# Nanobody design against a Rhodanobacter tail assembly chaperone

The nanobody covers a largely helical surface of this tail assembly chaperone from an unclassified Rhodanobacter, along with neighbouring loops and strands. All structures and binding outcomes here are computed, not measured.

Target, possibly one domain of the protein: MAGAGFHHHADIEARMLTTDTTSDTFTRTVKVRFATESGGFREGDFKASFRRITKERLDEFLDDEAGYTQSEVLDEVLTGVSGIGQKGEDGKIEELPPADQLKWVRNSIECCNAAFRDFFEAMRQDNGAEKTSKKRR

Starting nanobody: QVQLVESGGGLVQAGGSLRLSCAASGSHFDKSIAGWYRQAPGKQRELVAAITSDGSTTYADSVKGRFTLSRDNAKNTVYLQMNSLKPEDTAVYYCNVRRLFEYWGQGTQVTVSS

The predicted pose of the binder on its target:
């Protein structure tokens, strides 16, 4: 038993970072807006599962000379999606099979752009500093 | 990193024409999706037209047959030819280019008088 007056080894080790401190994947809730025919917008969200990549790999993606596209990055890092459904015959929302959810998101310009933004923010840990679009009117 | 320079906006009478241009800085423009959005007062920004890297185009229903989008990859430029303009086309038009990140122009005003 640990005696009084000792440093608590379990407390020290619980705060120490180890090489397996982070998982190979992480999840973000991605918010998306879609323009409507009436001139308003429809908001929604979905959960995106991302593969964690190294800083070296992120730097490779960001190298302008390499010419990576958003689609190529998402092919590597977007591993799954949940929270996408459709109305069943009874009018209730039924969540799509996982593969169909991912396919739907990957075919949506709005969803891909939002997922890419959230992935990049998470990897850079830029907690809401806005560096995206130009000034709006 | 990428700068977009828009030109060609202005005031025109209904039935008239304007040609918008957007020149992009940077490399790999040929891999990008490029296009135009517009925003009228009190409304959300909406897609007008987009052209993919392989030249495929998409148009809003309200502009089909009147607007033509094209790109010149040698000049890093996307063009929007706007014909048969209507007062409801009045808006600020924004150039949009996306390869990895999405970039927007500052916007150019198009005003169509009746």
């Amino acid at each position: 038993m640990a005696g009084a007056g000792f440093h608590h080894h379990a407390d020290i080790e619980a705060r120490m970072l180890t090489t397996d401190t982070t998982s190979d994947t992480f999840t973000r809730t991605v918010k998306v807006r879609f323009a409507t025919e009436s001139g308003g917008f429809r908001e929604g969200d979905f959960k995106a599962s991302f593969r964690r990549i190294t800083k070296e790999r992120l730097d490779e993606f960001l190298d302008d000379e390499a010419g990576y596209t958003q689609s190529e990055v998402l092919d590597e890092v977007l591993t799954g999606v949940s929270g996408i459904g459709q109305k069943g015959e009874d009018g209730k929302i039924e969540e799509l099979p996982p593969a169909d959810q991912l396919k739907w998101v990957r075919n949506s310009i709005e969803c891909c752009n939002a997922a890419f933004r959230d992935f990049f923010e998470a990897m850079r840990q830029d907690n809401g500093a806005e560096k995206t679009s130009k000034k709006r009117r | 990193q990428v700068q977009l320079v828009e030109s060609g906006g202005g005031l025109v009478q209904a039935g008239g024409s304007l040609r918008l241009s957007c020149a992009a800085s940077g490399s790999h423009f040929d891999k990008s999706i490029a296009g135009w959005y517009r925003q009228a007062p009190g409304k959300q920004r909406e897609l007008v037209a987009a052209i993919t890297s392989d030249g495929s185009t998409t148009y809003a229903d309200s502009v089909k047959g009147r607007f033509t989008l094209s790109r010149d990859n040698a000049k890093n430029t996307v063009y929007l030819q706007m014909n048969s303009l209507k007062p409801e086309d009045t808006a600020v038009y924004y150039c949009n280019v996306r390869r990895l990140f999405e970039y927007w122009g500052q916007g150019t005003q198009v005003t169509v008088s009746s």

Numbering is sequential along each chain. Each candidate changes a binder residue in the incumbent, the best design so far, and is compared with it.

## Candidate 1

Q: What does Phe101His do in CDR3?

A: It is predicted to impair binding greatly. Phe101 rests against target Leu62, Phe116 and Phe120, whereas the histidine variant cannot be placed reliably. A smaller, polar ring probably suits this hydrophobic patch badly.

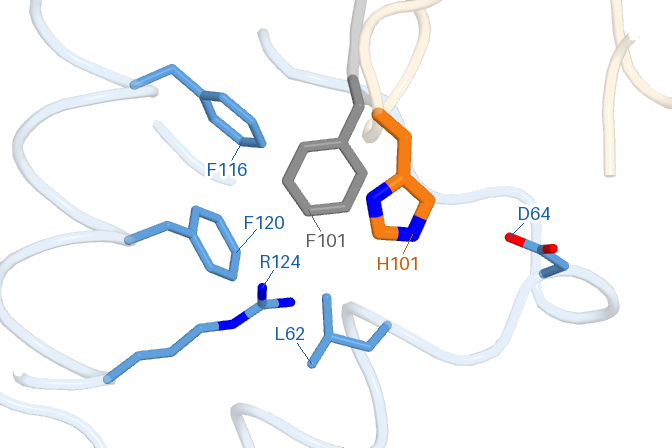
Phe101His near target Leu62, Phe116 and Phe120, with the old side chain gray, the new orange and target residues blue. Throughout, dashed lines are the polar contacts of just the one model drawn; some don't hold up in repeat predictions, and the text doesn't count them.

## Candidate 2

Q: How does Leu100Ser, next door, fare?

A: It is a far poorer predicted binder. Leu100 contacts target Leu62 and Phe116, and its backbone hydrogen-bonds to target Gln70. Serine yields no dependable complex, suggesting that nonpolar bulk matters.

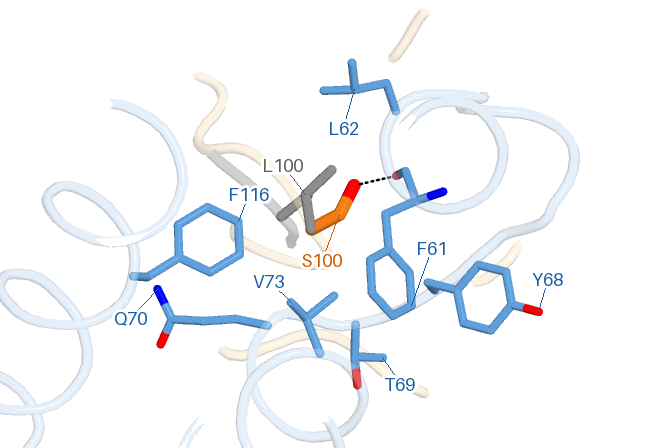
Leu100Ser near target Leu62, Gln70 and Phe116.

## Candidate 3

Q: What follows from Ser27Arg in CDR1?

A: Binding is predicted to improve, making this the incumbent. Serine only grazes target Asp64. Arginine forms salt bridges with both Asp64 and Glu65, plausibly because it combines reach with complementary charge.

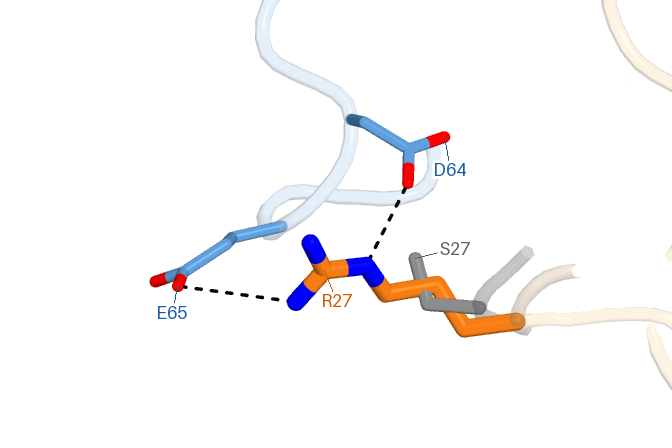
Ser27Arg beside target Asp64 and Glu65.

## Candidate 4

Q: What does adding a hydroxyl through Phe101Tyr do?

A: By the model, the candidate is much less likely to bind. Tyrosine keeps target Leu62 but loses Phe116 and Phe120. Binder Leu100 also loses its bond to target Gln70, although binder Arg99 gains one to the backbone of target Gly67. The patch seems to accommodate the hydroxyl poorly.

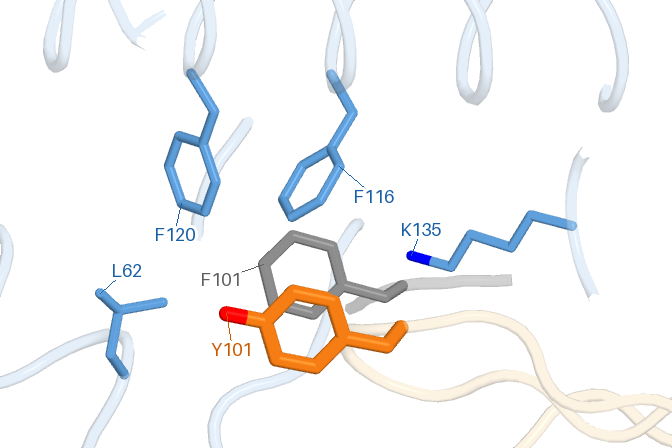
Phe101Tyr near target Leu62, Phe116 and Phe120.

## Candidate 5

Q: How does Glu102Ile in CDR3 compare?

A: Predicted binding is far poorer. The incumbent's glutamate only brushes target Asn113, yet isoleucine leaves the binder's placement uncertain. So faint a contact does not explain the drop.

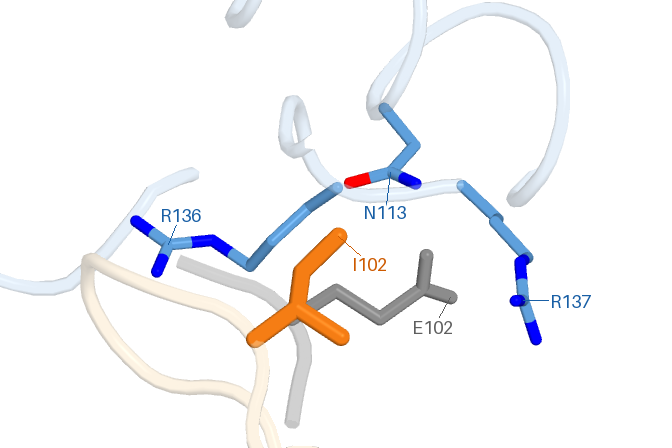
Glu102Ile near target Asn113, Arg136 and Arg137.

## Candidate 6

Q: What happens with Arg99Ser in CDR3?

A: The change is predicted to impair binding severely. Arg99 forms a salt bridge with target Asp64, lies along the target's Gly67–Thr69 loop, and hydrogen-bonds to the backbones of Tyr68 and Gln70. Serine gives no reliable arrangement, though which loss matters is unclear.

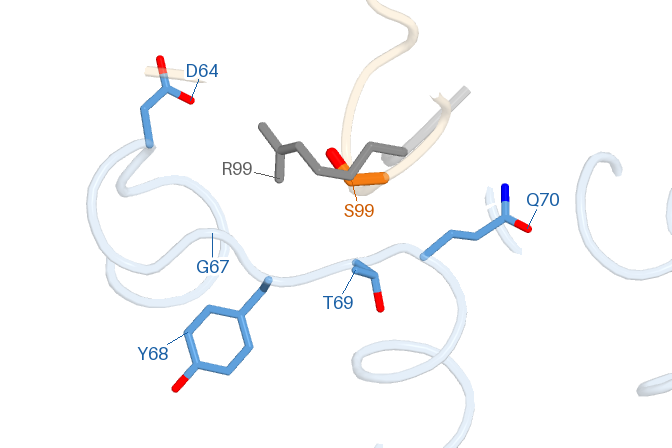
Arg99Ser near target Asp64 and Gly67 through Gln70.

## Candidate 7

Q: And Tyr103Leu, at the end of CDR3?

A: It is about as likely to bind, by the model, so the incumbent stays. Neither side chain touches the target consistently, which may explain the tolerance. Small contact shifts elsewhere bring no net benefit.

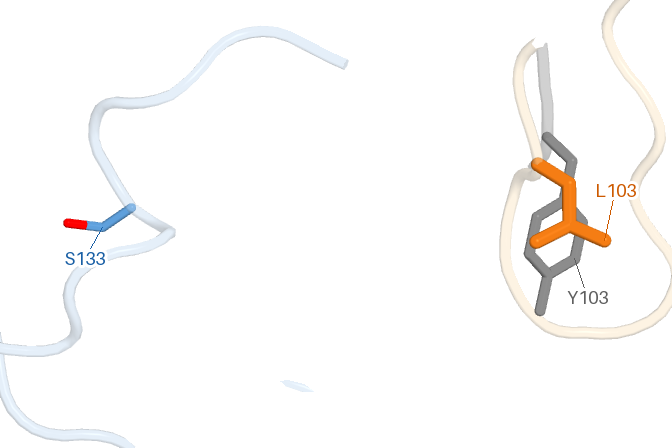
Tyr103Leu with target Ser133.

## Candidate 8

Q: What is the effect of His28Asn in CDR1?

A: The result is a much poorer predicted binder, without a trustworthy pose. His28 hydrogen-bonds to the backbones of target Asp64 and Glu65 and rests against Gly67. Asparagine can also donate hydrogen bonds, but may lack the ring's reach and shape.

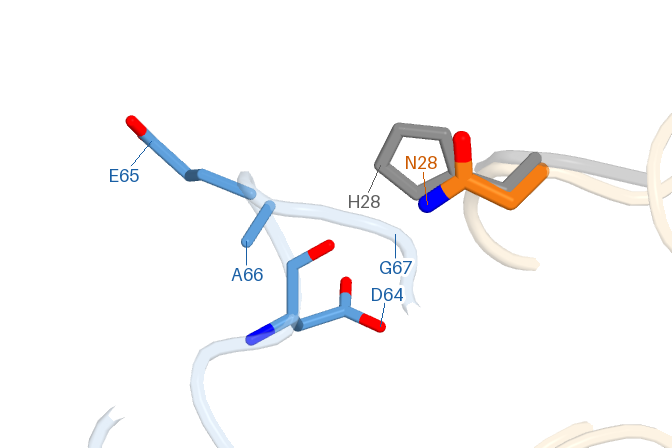
His28Asn, laid onto the earlier design's pose, beside target Asp64 through Gly67.

## Candidate 9

Q: Where does Arg98Ile in CDR3 lead?

A: It gives a better predicted binder and is carried forward. Both side chains contact target Gln70 and Asn113, while binder Ile33 now meets target Ile109 and binder Glu102 settles against Asn113. A compact, uncharged residue may let its neighbours fit more closely.

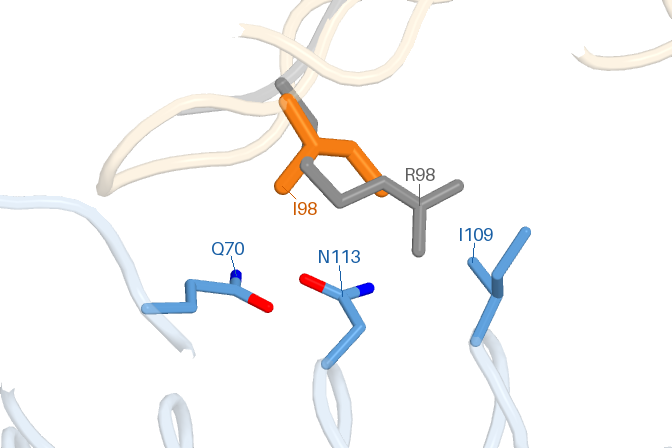
Arg98Ile near target Gln70, Ile109 and Asn113.

## Candidate 10

Q: What comes of Phe101Ser?

A: The model makes binding far less likely. Where phenylalanine spans target Leu62, Phe116 and Phe120, serine only skims Phe116, presumably leaving the patch unfilled.

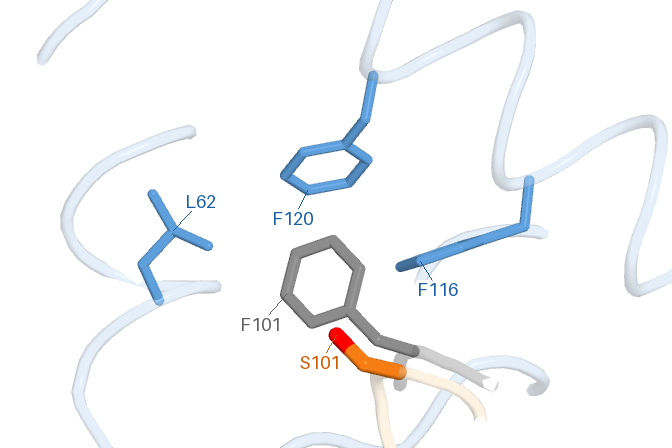
Phe101Ser near target Leu62, Phe116 and Phe120.

## Candidate 11

Q: How does Phe101Val fare?

A: It is a poorer predicted binder, though the drop is smaller than with serine. Valine likewise retains only a faint contact with target Phe116. Nonpolar character probably softens the loss without replacing the ring's coverage.

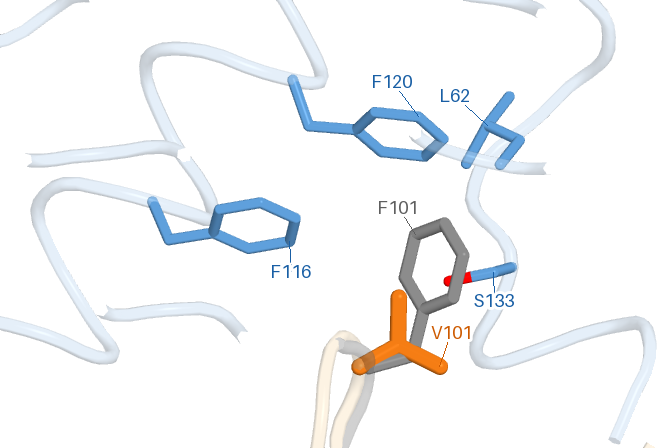
Phe101Val near target Leu62, Phe116 and Phe120.

## Candidate 12

Q: What does reversing a charge with Glu102Arg do?

A: This candidate is more likely to bind, by the model, and becomes the incumbent. Glutamate hydrogen-bonds to target Asn113; arginine stays against that residue and forms a salt bridge with target Glu110, a likely source of the gain.

The binder's framework joins in: Tyr37 hydrogen-bonds to Glu110, and Lys43 and Gln44 engage target Gly39. Meanwhile, binder Lys31 leaves target Thr69 and binder Ile98 leaves Asn113.

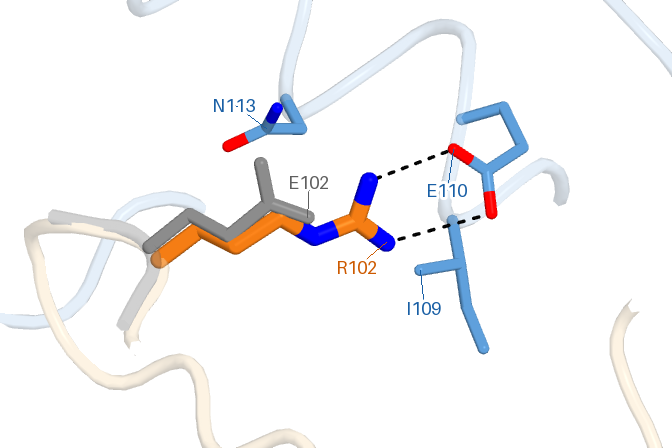
Glu102Arg near target Ile109, Glu110 and Asn113.

## Candidate 13

Q: What happens when Arg99Gly removes a side chain?

A: Predicted binding falls sharply. Arginine's contacts with target Asp64 and Gly67 through Gln70 give way to an unresolved pose. Glycine offers no bulk and may also loosen CDR3.

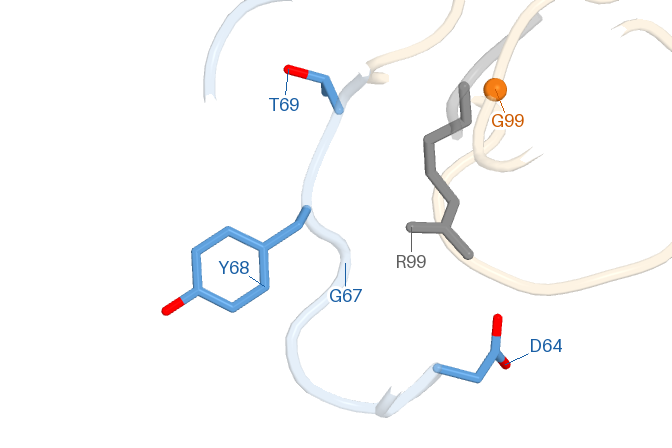
Arg99Gly, laid onto the earlier design's pose, near target Asp64 and Gly67 through Thr69.

## Candidate 14

Q: How does Arg102His compare?

A: It is predicted to impair binding heavily. Histidine hydrogen-bonds to target Asn113, but target Glu110 loses both the salt bridge and its bond to binder Tyr37. Binder Arg27 and His28 also lose links to target Asp64 and Glu65, respectively. Shorter and mostly neutral, histidine seems unable to stand in for arginine.

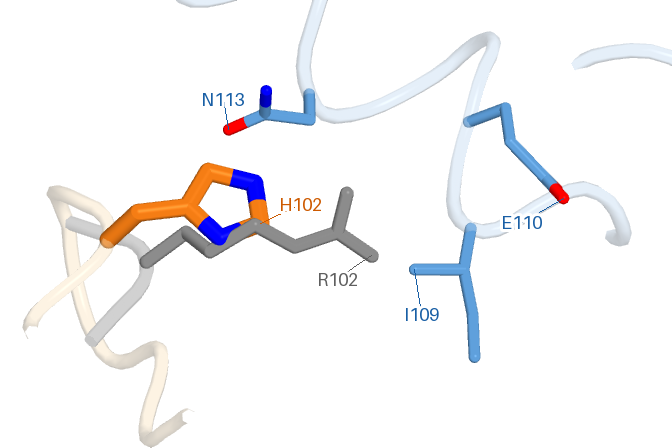
Arg102His near target Ile109, Glu110 and Asn113.

## Candidate 15

Q: What does the isomer swap Leu100Ile do?

A: Predicted binding is essentially unchanged, and leucine stays. Isoleucine trades target Leu62 for Tyr68 and Thr69, keeping Phe116 and the backbone bond to Gln70. Given the serine result, nonpolar bulk appears more important than exact branching.

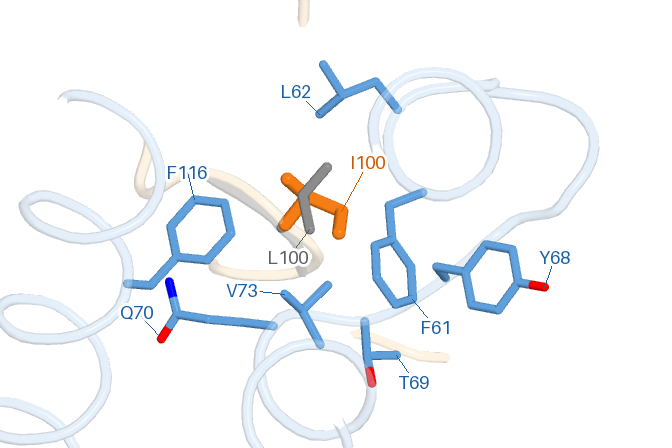
Leu100Ile near target Leu62, Tyr68, Thr69, Gln70 and Phe116.

## Candidate 16

Q: What about Lys31Arg in CDR1?

A: It is a comparable predicted binder and is not adopted. Lysine hydrogen-bonds to the backbones of target Ala66 and Gly67. Arginine keeps the Gly67 bond, touches Thr69 and forms a salt bridge with Glu72, apparently an even trade.

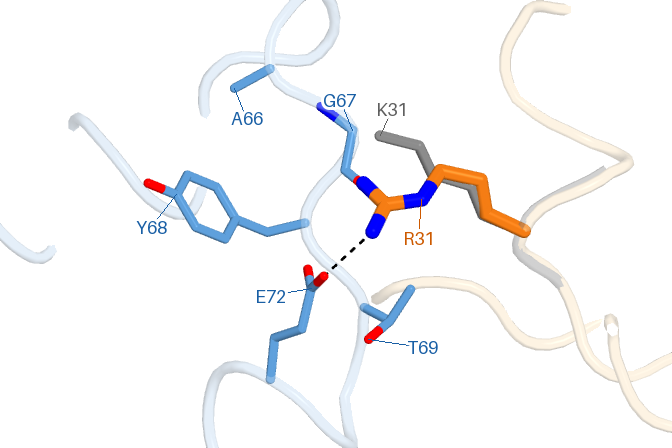
Lys31Arg near target Ala66, Gly67, Thr69 and Glu72.

## Candidate 17

Q: How does Arg99Ile fare?

A: By the model, it is about equally likely to bind, so arginine remains. Isoleucine keeps only the backbone hydrogen bond to target Gln70, making the Asp64 salt bridge look dispensable. Since serine and glycine fare badly, a sizeable side chain may serve to hold CDR3 in shape.

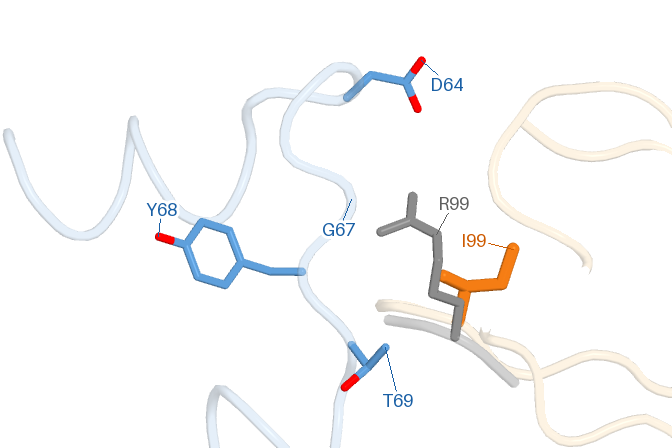
Arg99Ile near target Asp64 and Gly67 through Thr69.

## What this target wants

The best design is candidate 12, carrying Ser27Arg/Arg98Ile/Glu102Arg. It is a far better predicted binder than the start, with a confidently modelled interface.

Final nanobody: QVQLVESGGGLVQAGGSLRLSCAASGRHFDKSIAGWYRQAPGKQRELVAAITSDGSTTYADSVKGRFTLSRDNAKNTVYLQMNSLKPEDTAVYYCNVIRLFRYWGQGTQVTVSS

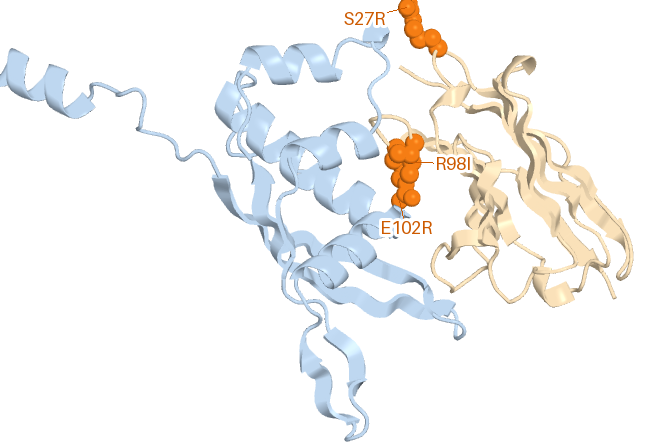
The whole final complex, with the target pale blue, the binder pale orange and side chains differing from the start as orange spheres.

The predictions favor a hydrophobic centre in CDR3. Binder position 101 wants phenylalanine against target Leu62, Phe116 and Phe120, while position 100 accepts leucine or isoleucine. Isoleucine is preferred to arginine at 98, and either serves at 99, where the backbone pairs with target Gln70.

Around that centre, the model favors long, positive side chains facing acidic residues: binder Arg27 toward target Asp64 and Glu65, and binder Arg102 toward target Glu110. Binder His28 and either lysine or arginine at 31 hold the target's backbone between Asp64 and Gly67. Position 103 tolerates tyrosine or leucine.

The predictions argue against smaller or more polar residues at binder position 101, serine at 100, serine or glycine at 99, asparagine at 28, and isoleucine or histidine at 102.